How does a binder grip a surface that mixes greasy side chains with exposed backbone? Nonpolar groups gain from being covered, but a backbone amide that loses its water needs a new hydrogen-bond partner. The site considered here, on a DUF4442 domain-containing protein from a Gemmatimonadota bacterium, poses both demands across a helix, strands and loops. Our binder is a nanobody, numbered sequentially along its chain. All structures and binding outcomes here are computer predictions, not measurements.

Target: MIPYTGTIRPLVLDWTAGSARVALADRRRVRNHLRSIHAVALTNLGEFASGLALVGGLGPGTQSIVTRLETRYHHKARGRLVAAGSAPVDPVDEECERLARAVIHDEEGRLVAEVVATWRLRPRPEAPA

Starting nanobody: QVQLQESGGGLVQAGGSLRLSCAASGRTDSISLMGWFRQAPGKEREFVAAISWRGGLTNYADSVKGRFTISRDNAKNTVYLQMNSLKPEDTAVYYCAAVDMPAPGLYTIYWGQGTQVTVSS

Computed backbone of the complex, before any changes:
Amino acid sequence: MIPYTGTIRPLVLDWTAGSARVALADRRRVRNHLRSIHAVALTNLGEFASGLALVGGLGPGTQSIVTRLETRYHHKARGRLVAAGSAPVDPVDEECERLARAVIHDEEGRLVAEVVATWRLRPRPEAPA
Amino acid sequence: QVQLQESGGGLVQAGGSLRLSCAASGRTDSISLMGWFRQAPGKEREFVAAISWRGGLTNYADSVKGRFTISRDNAKNTVYLQMNSLKPEDTAVYYCAAVDMPAPGLYTIYWGQGTQVTVSS
Repeated sequence: MIPYTGTIRPLVLDWTAGSARVALADRRRVRNHLRSIHAVALTNLGEFASGLALVGGLGPGTQSIVTRLETRYHHKARGRLVAAGSAPVDPVDEECERLARAVIHDEEGRLVAEVVATWRLRPRPEAPA
Repeated sequence: QVQLQESGGGLVQAGGSLRLSCAASGRTDSISLMGWFRQAPGKEREFVAAISWRGGLTNYADSVKGRFTISRDNAKNTVYLQMNSLKPEDTAVYYCAAVDMPAPGLYTIYWGQGTQVTVSS
């Protein structure tokens, strides 16, 4: 028996400022007779995709901490999933919050889940480079 | 706190090869992903390649697939970008990036200073 320990293995498919596409990498996750992917794994995938989209547009040393994750589930998760993360790319001059999103589709294009993440952003304090 | 140092840039003729290195130092235990971006004059910074720290999963921008290879050295906390069949369009400053995830929900990105790659025709 090989238990799931809560870690996903993300595969980054694309990554630009404000956008990322991330697949759920091959991980044996058969947990019931329907072969559904665990709902927590979907939320973790969405956090990661939205986080990459966000940090890809940030300056060095800007801290990004998720303070809220909200997930809406639409269909059972089956097969390979791809999360499309998106985030604003406006400059970060001072501490602020921003929403970032990920939408998760399966290989047949069905919407499996939507994740909205609230990120607190803290630019690096003034420091010599 | 993570510091990144790129090296290996330079001038090369079209069709040639270069190998970029990015050494990570400091608190590197929680790095989850490293990658390369590039910025040509007058253009926005664009993604080139990434490698996950666990599992070694890689991905590339379409414009470099088949020509560039990202890899890592387990012992040196170093990632490499092998650039083959270089084109003048690859001319840019190449930046190493690392995503550090030291605590649940905390993501911090670090950038290197950049290394210039110039491909002459």

At the outset, the binder's CDR3 loop forms backbone hydrogen bonds with target G61, S64 and V66. CDR2 lies along target L11 to L13, while side chains from CDR1, CDR3 and the framework gather around target W15. Each variant is compared with the reference, the best design up to that point, and every replacement is in the binder.

We begin with L106P and I109K, both in CDR3. L106 rests on target I65, while I109 contacts target W15 and V55 and shares a backbone hydrogen bond with G61. This variant is predicted to fall far short of the reference in binding. The model cannot place it reliably, so there are no new contacts to read. Proline constrains the backbone and lysine brings a charge to a nonpolar patch, and either could be responsible.

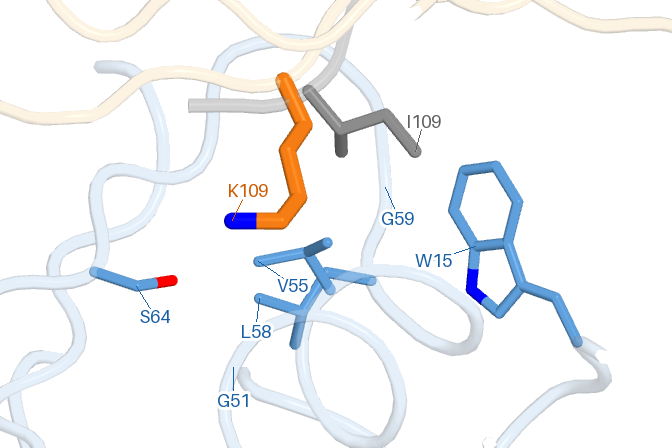
I109K, overlaid on the earlier design's pose near target W15, V55 and L58, with the old side chain gray, the new one orange and target residues blue. Dashes in these pictures mark polar contacts in a single prediction; some don't hold up in repeat predictions, and the text doesn't count them.

T58S removes a methyl group from a CDR2 residue that only grazes target L11. In the model, this leaves the binder better at binding the target. Serine is just as peripheral, so the contacts do not explain the gain. S58 enters the reference.

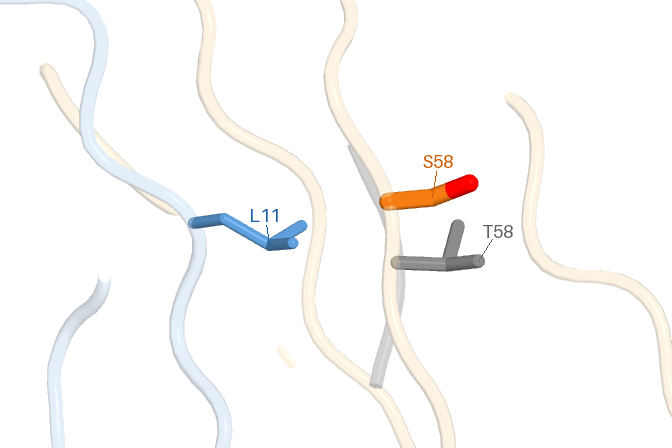
T58S beside target L11.

Next come G105T and Y107T together. G105 makes a backbone hydrogen bond with target V66. Y107 hydrogen-bonds to target E47, lies against F48, G51 and W119, and pairs its backbone with S64. The variant is expected to bind far worse. The binder shifts, and although T107 still reaches E47 and W119, the bonds to S64 and V66 disappear, and T105 merely brushes target N44 and E47. Losing the ring may unseat the loop, but this pair cannot separate the two replacements.

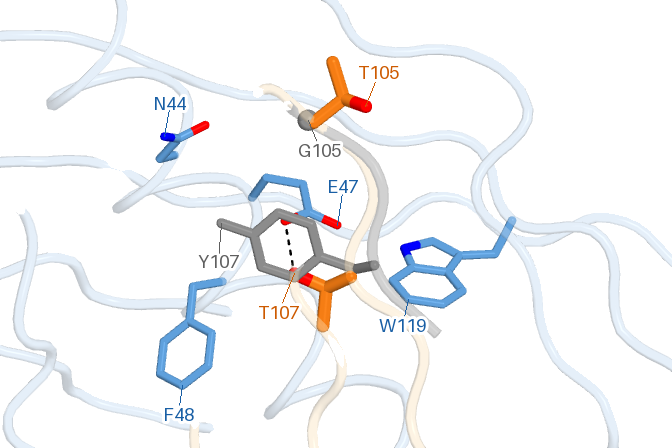
Y107T and G105T near target N44, E47, F48 and W119, with the old binder superimposed on the new pose.

S52M lengthens a CDR2 side chain that hardly reaches target P10. With methionine in place, predicted binding improves. M52 contacts target P10 and F48, and binder L33 trades target V12 and L52 for F48. A long, flexible, nonpolar side chain plausibly covers surface that serine leaves open. M52 is carried forward.

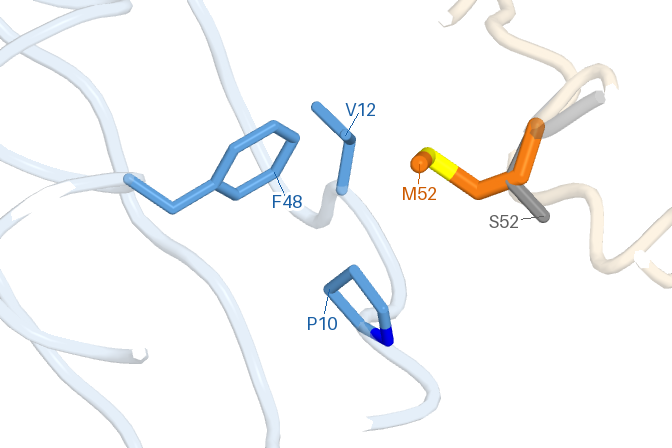
S52M among target P10, V12 and F48.

Now consider M34V with T108I. M34, in CDR1, has no persistent contact with the target, and T108, in CDR3, sits against target G61. The modeled complex suggests that the pair tightens binding. V34 also stays off the interface, whereas I108 touches both G61 and Q63. Binder L106 gains target Q63 as well, and L33 regains target L52. The added contact at 108 is a plausible cause, though V34 could act through the nanobody's own fold. Both join the reference.

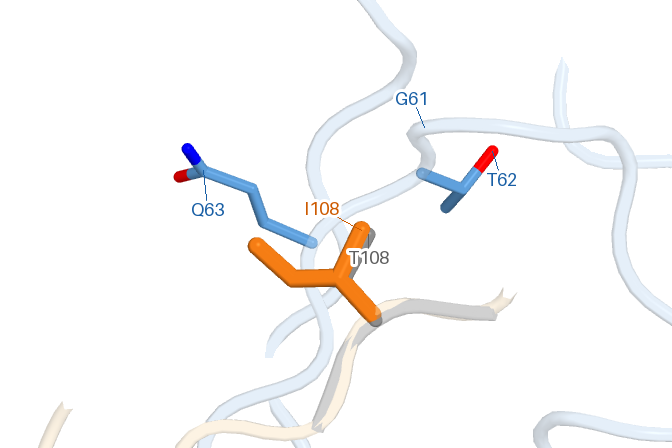
T108I alongside target G61, T62 and Q63.

M52Y and G105W introduce two aromatic rings, in place of the methionine on target P10 and F48 and the glycine bonded to V66. The resulting binder roughly matches the reference in predicted binding. Y52 keeps both contacts, adds target R9 and hydrogen-bonds to the P10 backbone. W105 keeps its backbone bond and lies against target V66 and L69. Extra contacts need not bring a net gain, and opposing effects could be cancelling here. The reference stands.

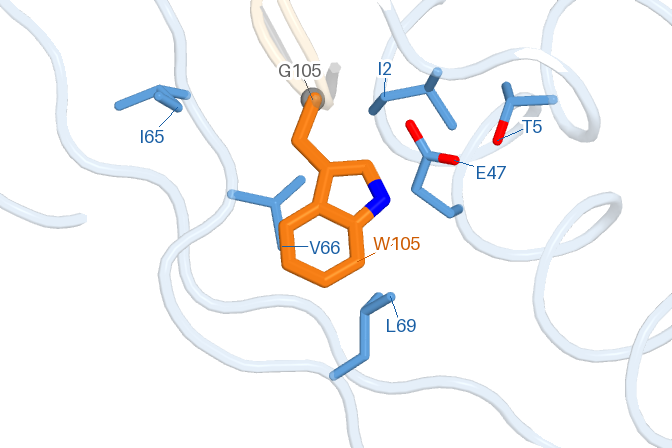
G105W with target I65, V66 and L69 among its surroundings.

I109Y replaces the isoleucine that, in the current reference, contacts target W15, V55 and L58 and bonds to the G61 backbone. In the model, it leaves the binder worse at binding. Tyrosine retains W15, V55 and the backbone bond but exchanges L58 for G56. A flat ring with a polar tip probably fits this nonpolar recess less well than a compact aliphatic group, and I109 stays.

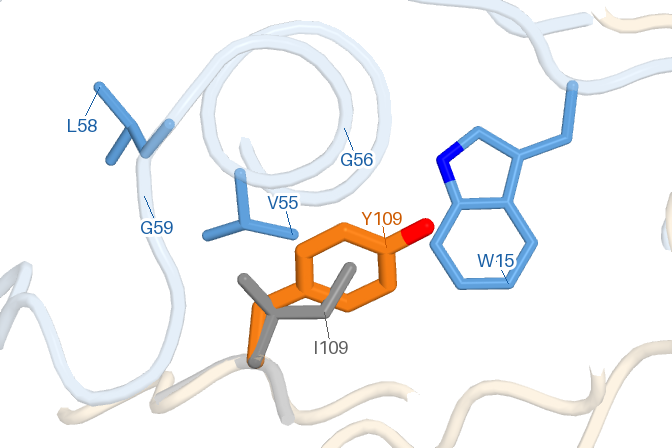
I109Y near target W15, V55, G56 and L58.

I108L swaps one isomer for another where the binder meets target G61 and Q63. This variant is predicted to bind worse. Leucine keeps Q63 but loses G61, and binder L106 loses its own contact with Q63. Since the two side chains have the same composition, the likely issue is shape: moving the branch appears to spoil the fit. The reference keeps isoleucine.

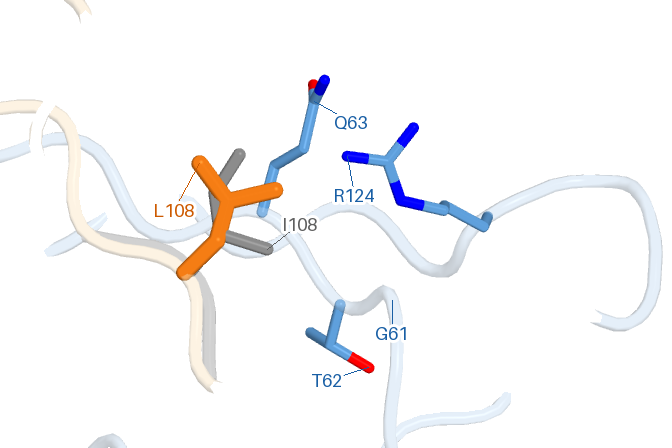
I108L next to target G61, T62 and Q63.

L33V shortens a CDR1 side chain that touches target W15, F48 and L52. When it is introduced, predicted binding holds steady. Valine retains only W15, which suggests that the longer reach to F48 and L52 is dispensable while a nonpolar group still meets the tryptophan. With no gain, L33 remains.

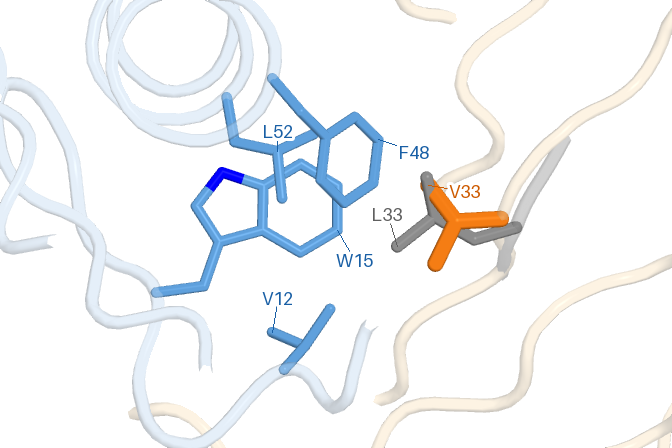
L33V facing target W15, F48 and L52.

G105L adds a side chain to the glycine whose backbone bonds to target V66. The modeled complex suggests essentially no change in binding. Leucine preserves that bond and also leans on V66. As with tryptophan, there seems to be room for bulk but little reward for it, so glycine is retained.

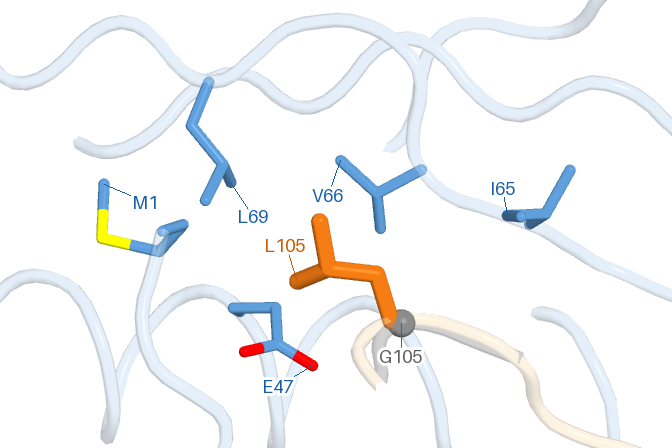
G105L near target I65, V66 and L69.

Y107S strips away the ring that lies against target F48, G51 and W119 and carries a hydrogen bond to E47. This binder is predicted to underperform the reference by a wide margin. Serine still bonds with target S64, including backbone to backbone, but all those other contacts vanish. Backbone pairing alone therefore seems insufficient, and loss of the tyrosine could also account for the earlier result with G105T and Y107T. Y107 stays.

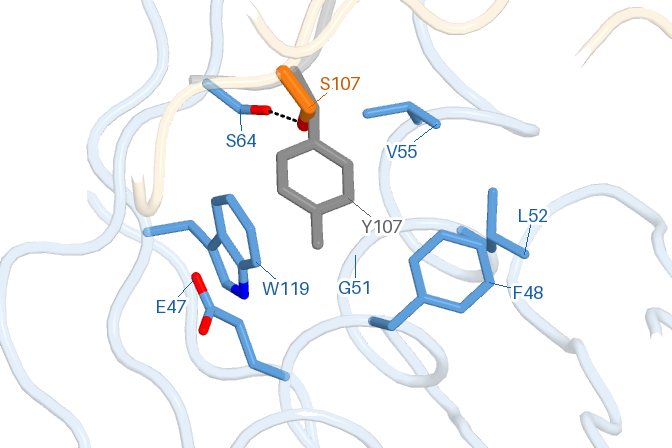
Y107S amid target E47, F48, G51, S64 and W119.

Y110N removes another CDR3 tyrosine, one that only skims target P60 and G61. In the model, the binder is no better or worse at binding. Asparagine brushes the same residues and target R124, and a hydrogen bond from binder R45 to the target G56 backbone is lost without evident cost. A ring that covers so little of the target probably has little to contribute. The reference is unchanged.

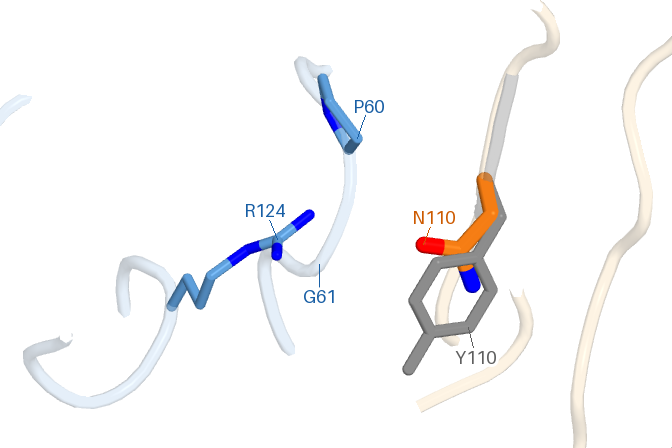
Y110N near target P60, G61 and R124.

M52S and I108T restore two starting residues, replacing the methionine on target P10 and F48 and the isoleucine on G61 and Q63. The variant is expected to bind worse. S52 makes no lasting contact, T108 reaches only G61, and binder L33 and L106 lose target F48 and Q63, respectively. This supports the value of M52 and I108 together without dividing the credit, and both remain in the reference.

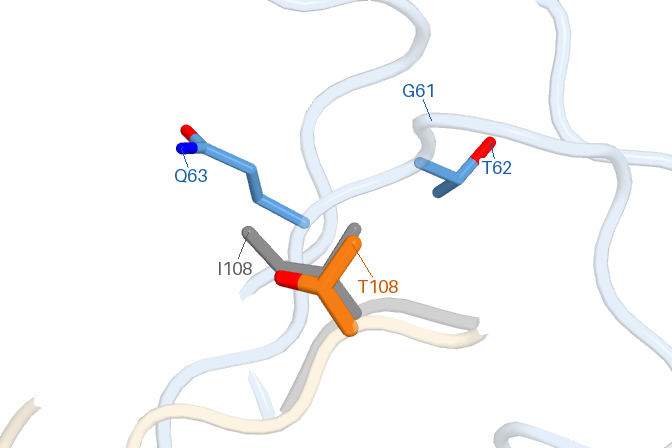
I108T beside target G61, T62 and Q63.

I108F puts an aromatic ring where isoleucine meets target G61 and Q63. With this replacement, predicted binding stays about level. Phenylalanine keeps both contacts and adds T62. Notice that isoleucine and phenylalanine each span G61 and Q63, whereas leucine and threonine reach just one of them. Covering both may matter more than size or branching as such. I108 is kept.

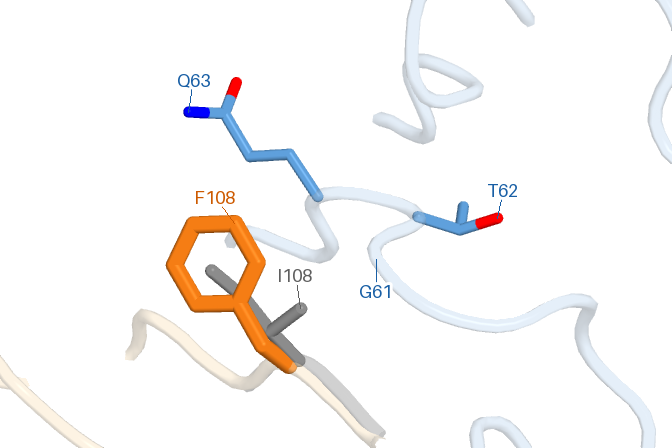
I108F against target G61, T62 and Q63.

L57I moves the branch of a CDR2 side chain lying on target R9 and L11. The modeled complex suggests that binding is about the same. Isoleucine contacts the same two residues, so this spot seems less particular about shape than position 108, where these isomers differ. L57 stays.

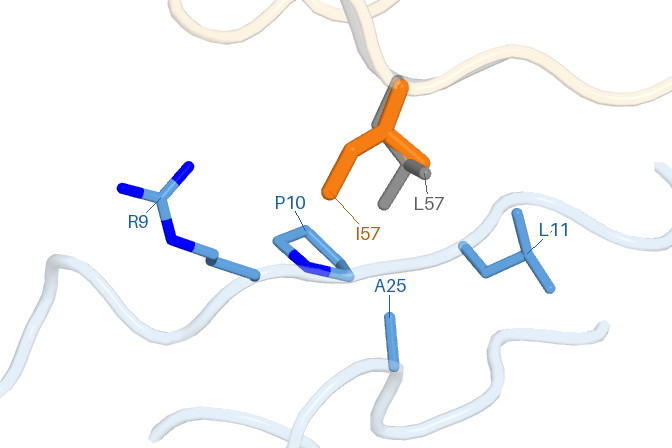
L57I near target R9, P10 and L11.

L33S places a small polar group where leucine contacts target W15, F48 and L52. This binder underperforms the reference in predicted binding. Serine only glances off L52, and a new hydrogen bond from binder N59 to the target L13 backbone does not make up the difference. Valine keeps W15 and is tolerated while serine loses it, which points to nonpolar contact with W15 as this position's main job. Leucine is retained.

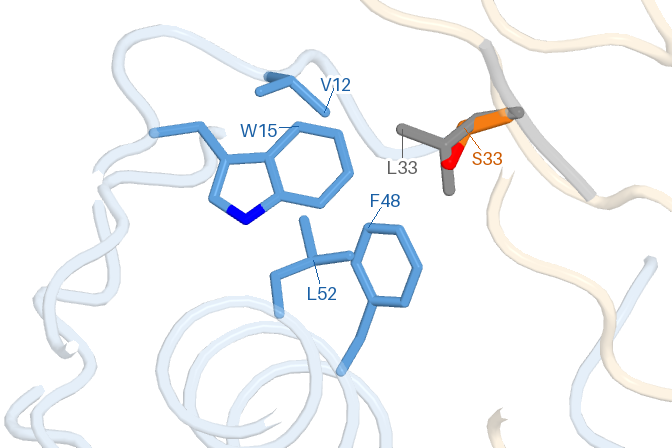
L33S in the vicinity of target V12, W15, F48 and L52.

S58A removes the hydroxyl from a residue in marginal contact with target L11. In the model, it leaves binding much as it was. Alanine is equally marginal, so the hydroxyl appears unnecessary. Both small residues lack threonine's branch, hinting at a preference within the binder itself, although the contacts cannot establish this. S58 remains.

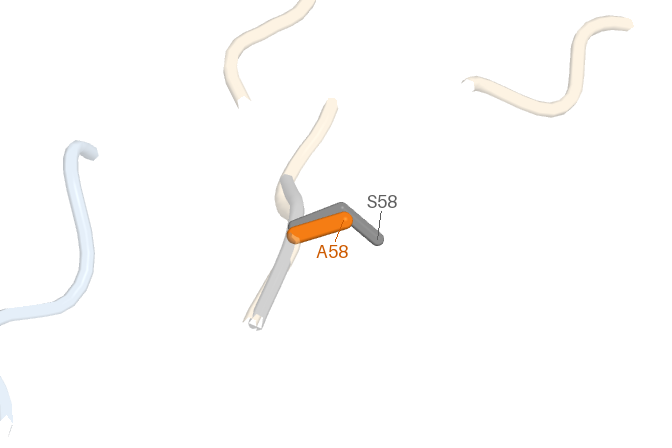
S58A, with no target residue close enough to be drawn.

The best design overall carries M34V, S52M, T58S and T108I. It is predicted to bind far better than the starting nanobody, and its interface is modeled with confidence.

Final nanobody: QVQLQESGGGLVQAGGSLRLSCAASGRTDSISLVGWFRQAPGKEREFVAAIMWRGGLSNYADSVKGRFTISRDNAKNTVYLQMNSLKPEDTAVYYCAAVDMPAPGLYIIYWGQGTQVTVSS

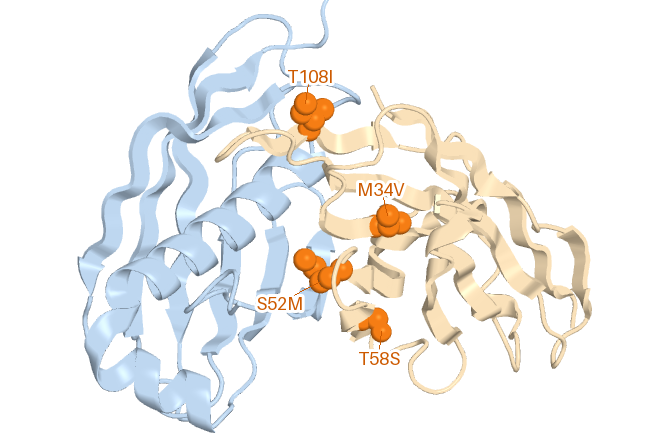
The whole final complex, with the target pale blue, the binder pale orange and side chains that differ from the start as orange spheres.

What, then, does this target want? The predictions favor a CDR3 that pairs its backbone with target G61, S64 and V66 while seating well-fitted side chains alongside. The clearest preference is for tyrosine at binder position 107, with its ring against target F48, G51 and W119 and a hydrogen bond to E47. Position 109 favors isoleucine over tyrosine against target W15, V55 and L58, and position 108 favors isoleucine or phenylalanine spanning target G61 and Q63.

Outside CDR3, the predictions favor leucine or valine at 33 to meet target W15, a long side chain such as methionine at 52 to cover target P10 and F48, and a small residue at 58. Binder F37, F47 and V99 also surround W15, but their importance is untested. Positions 57, 105 and 110 accept the single replacements tried without benefit. The choices to avoid are small polar residues at 33, 52 and 107, leucine at 108, tyrosine at 109, and the combination of proline at 106 with lysine at 109.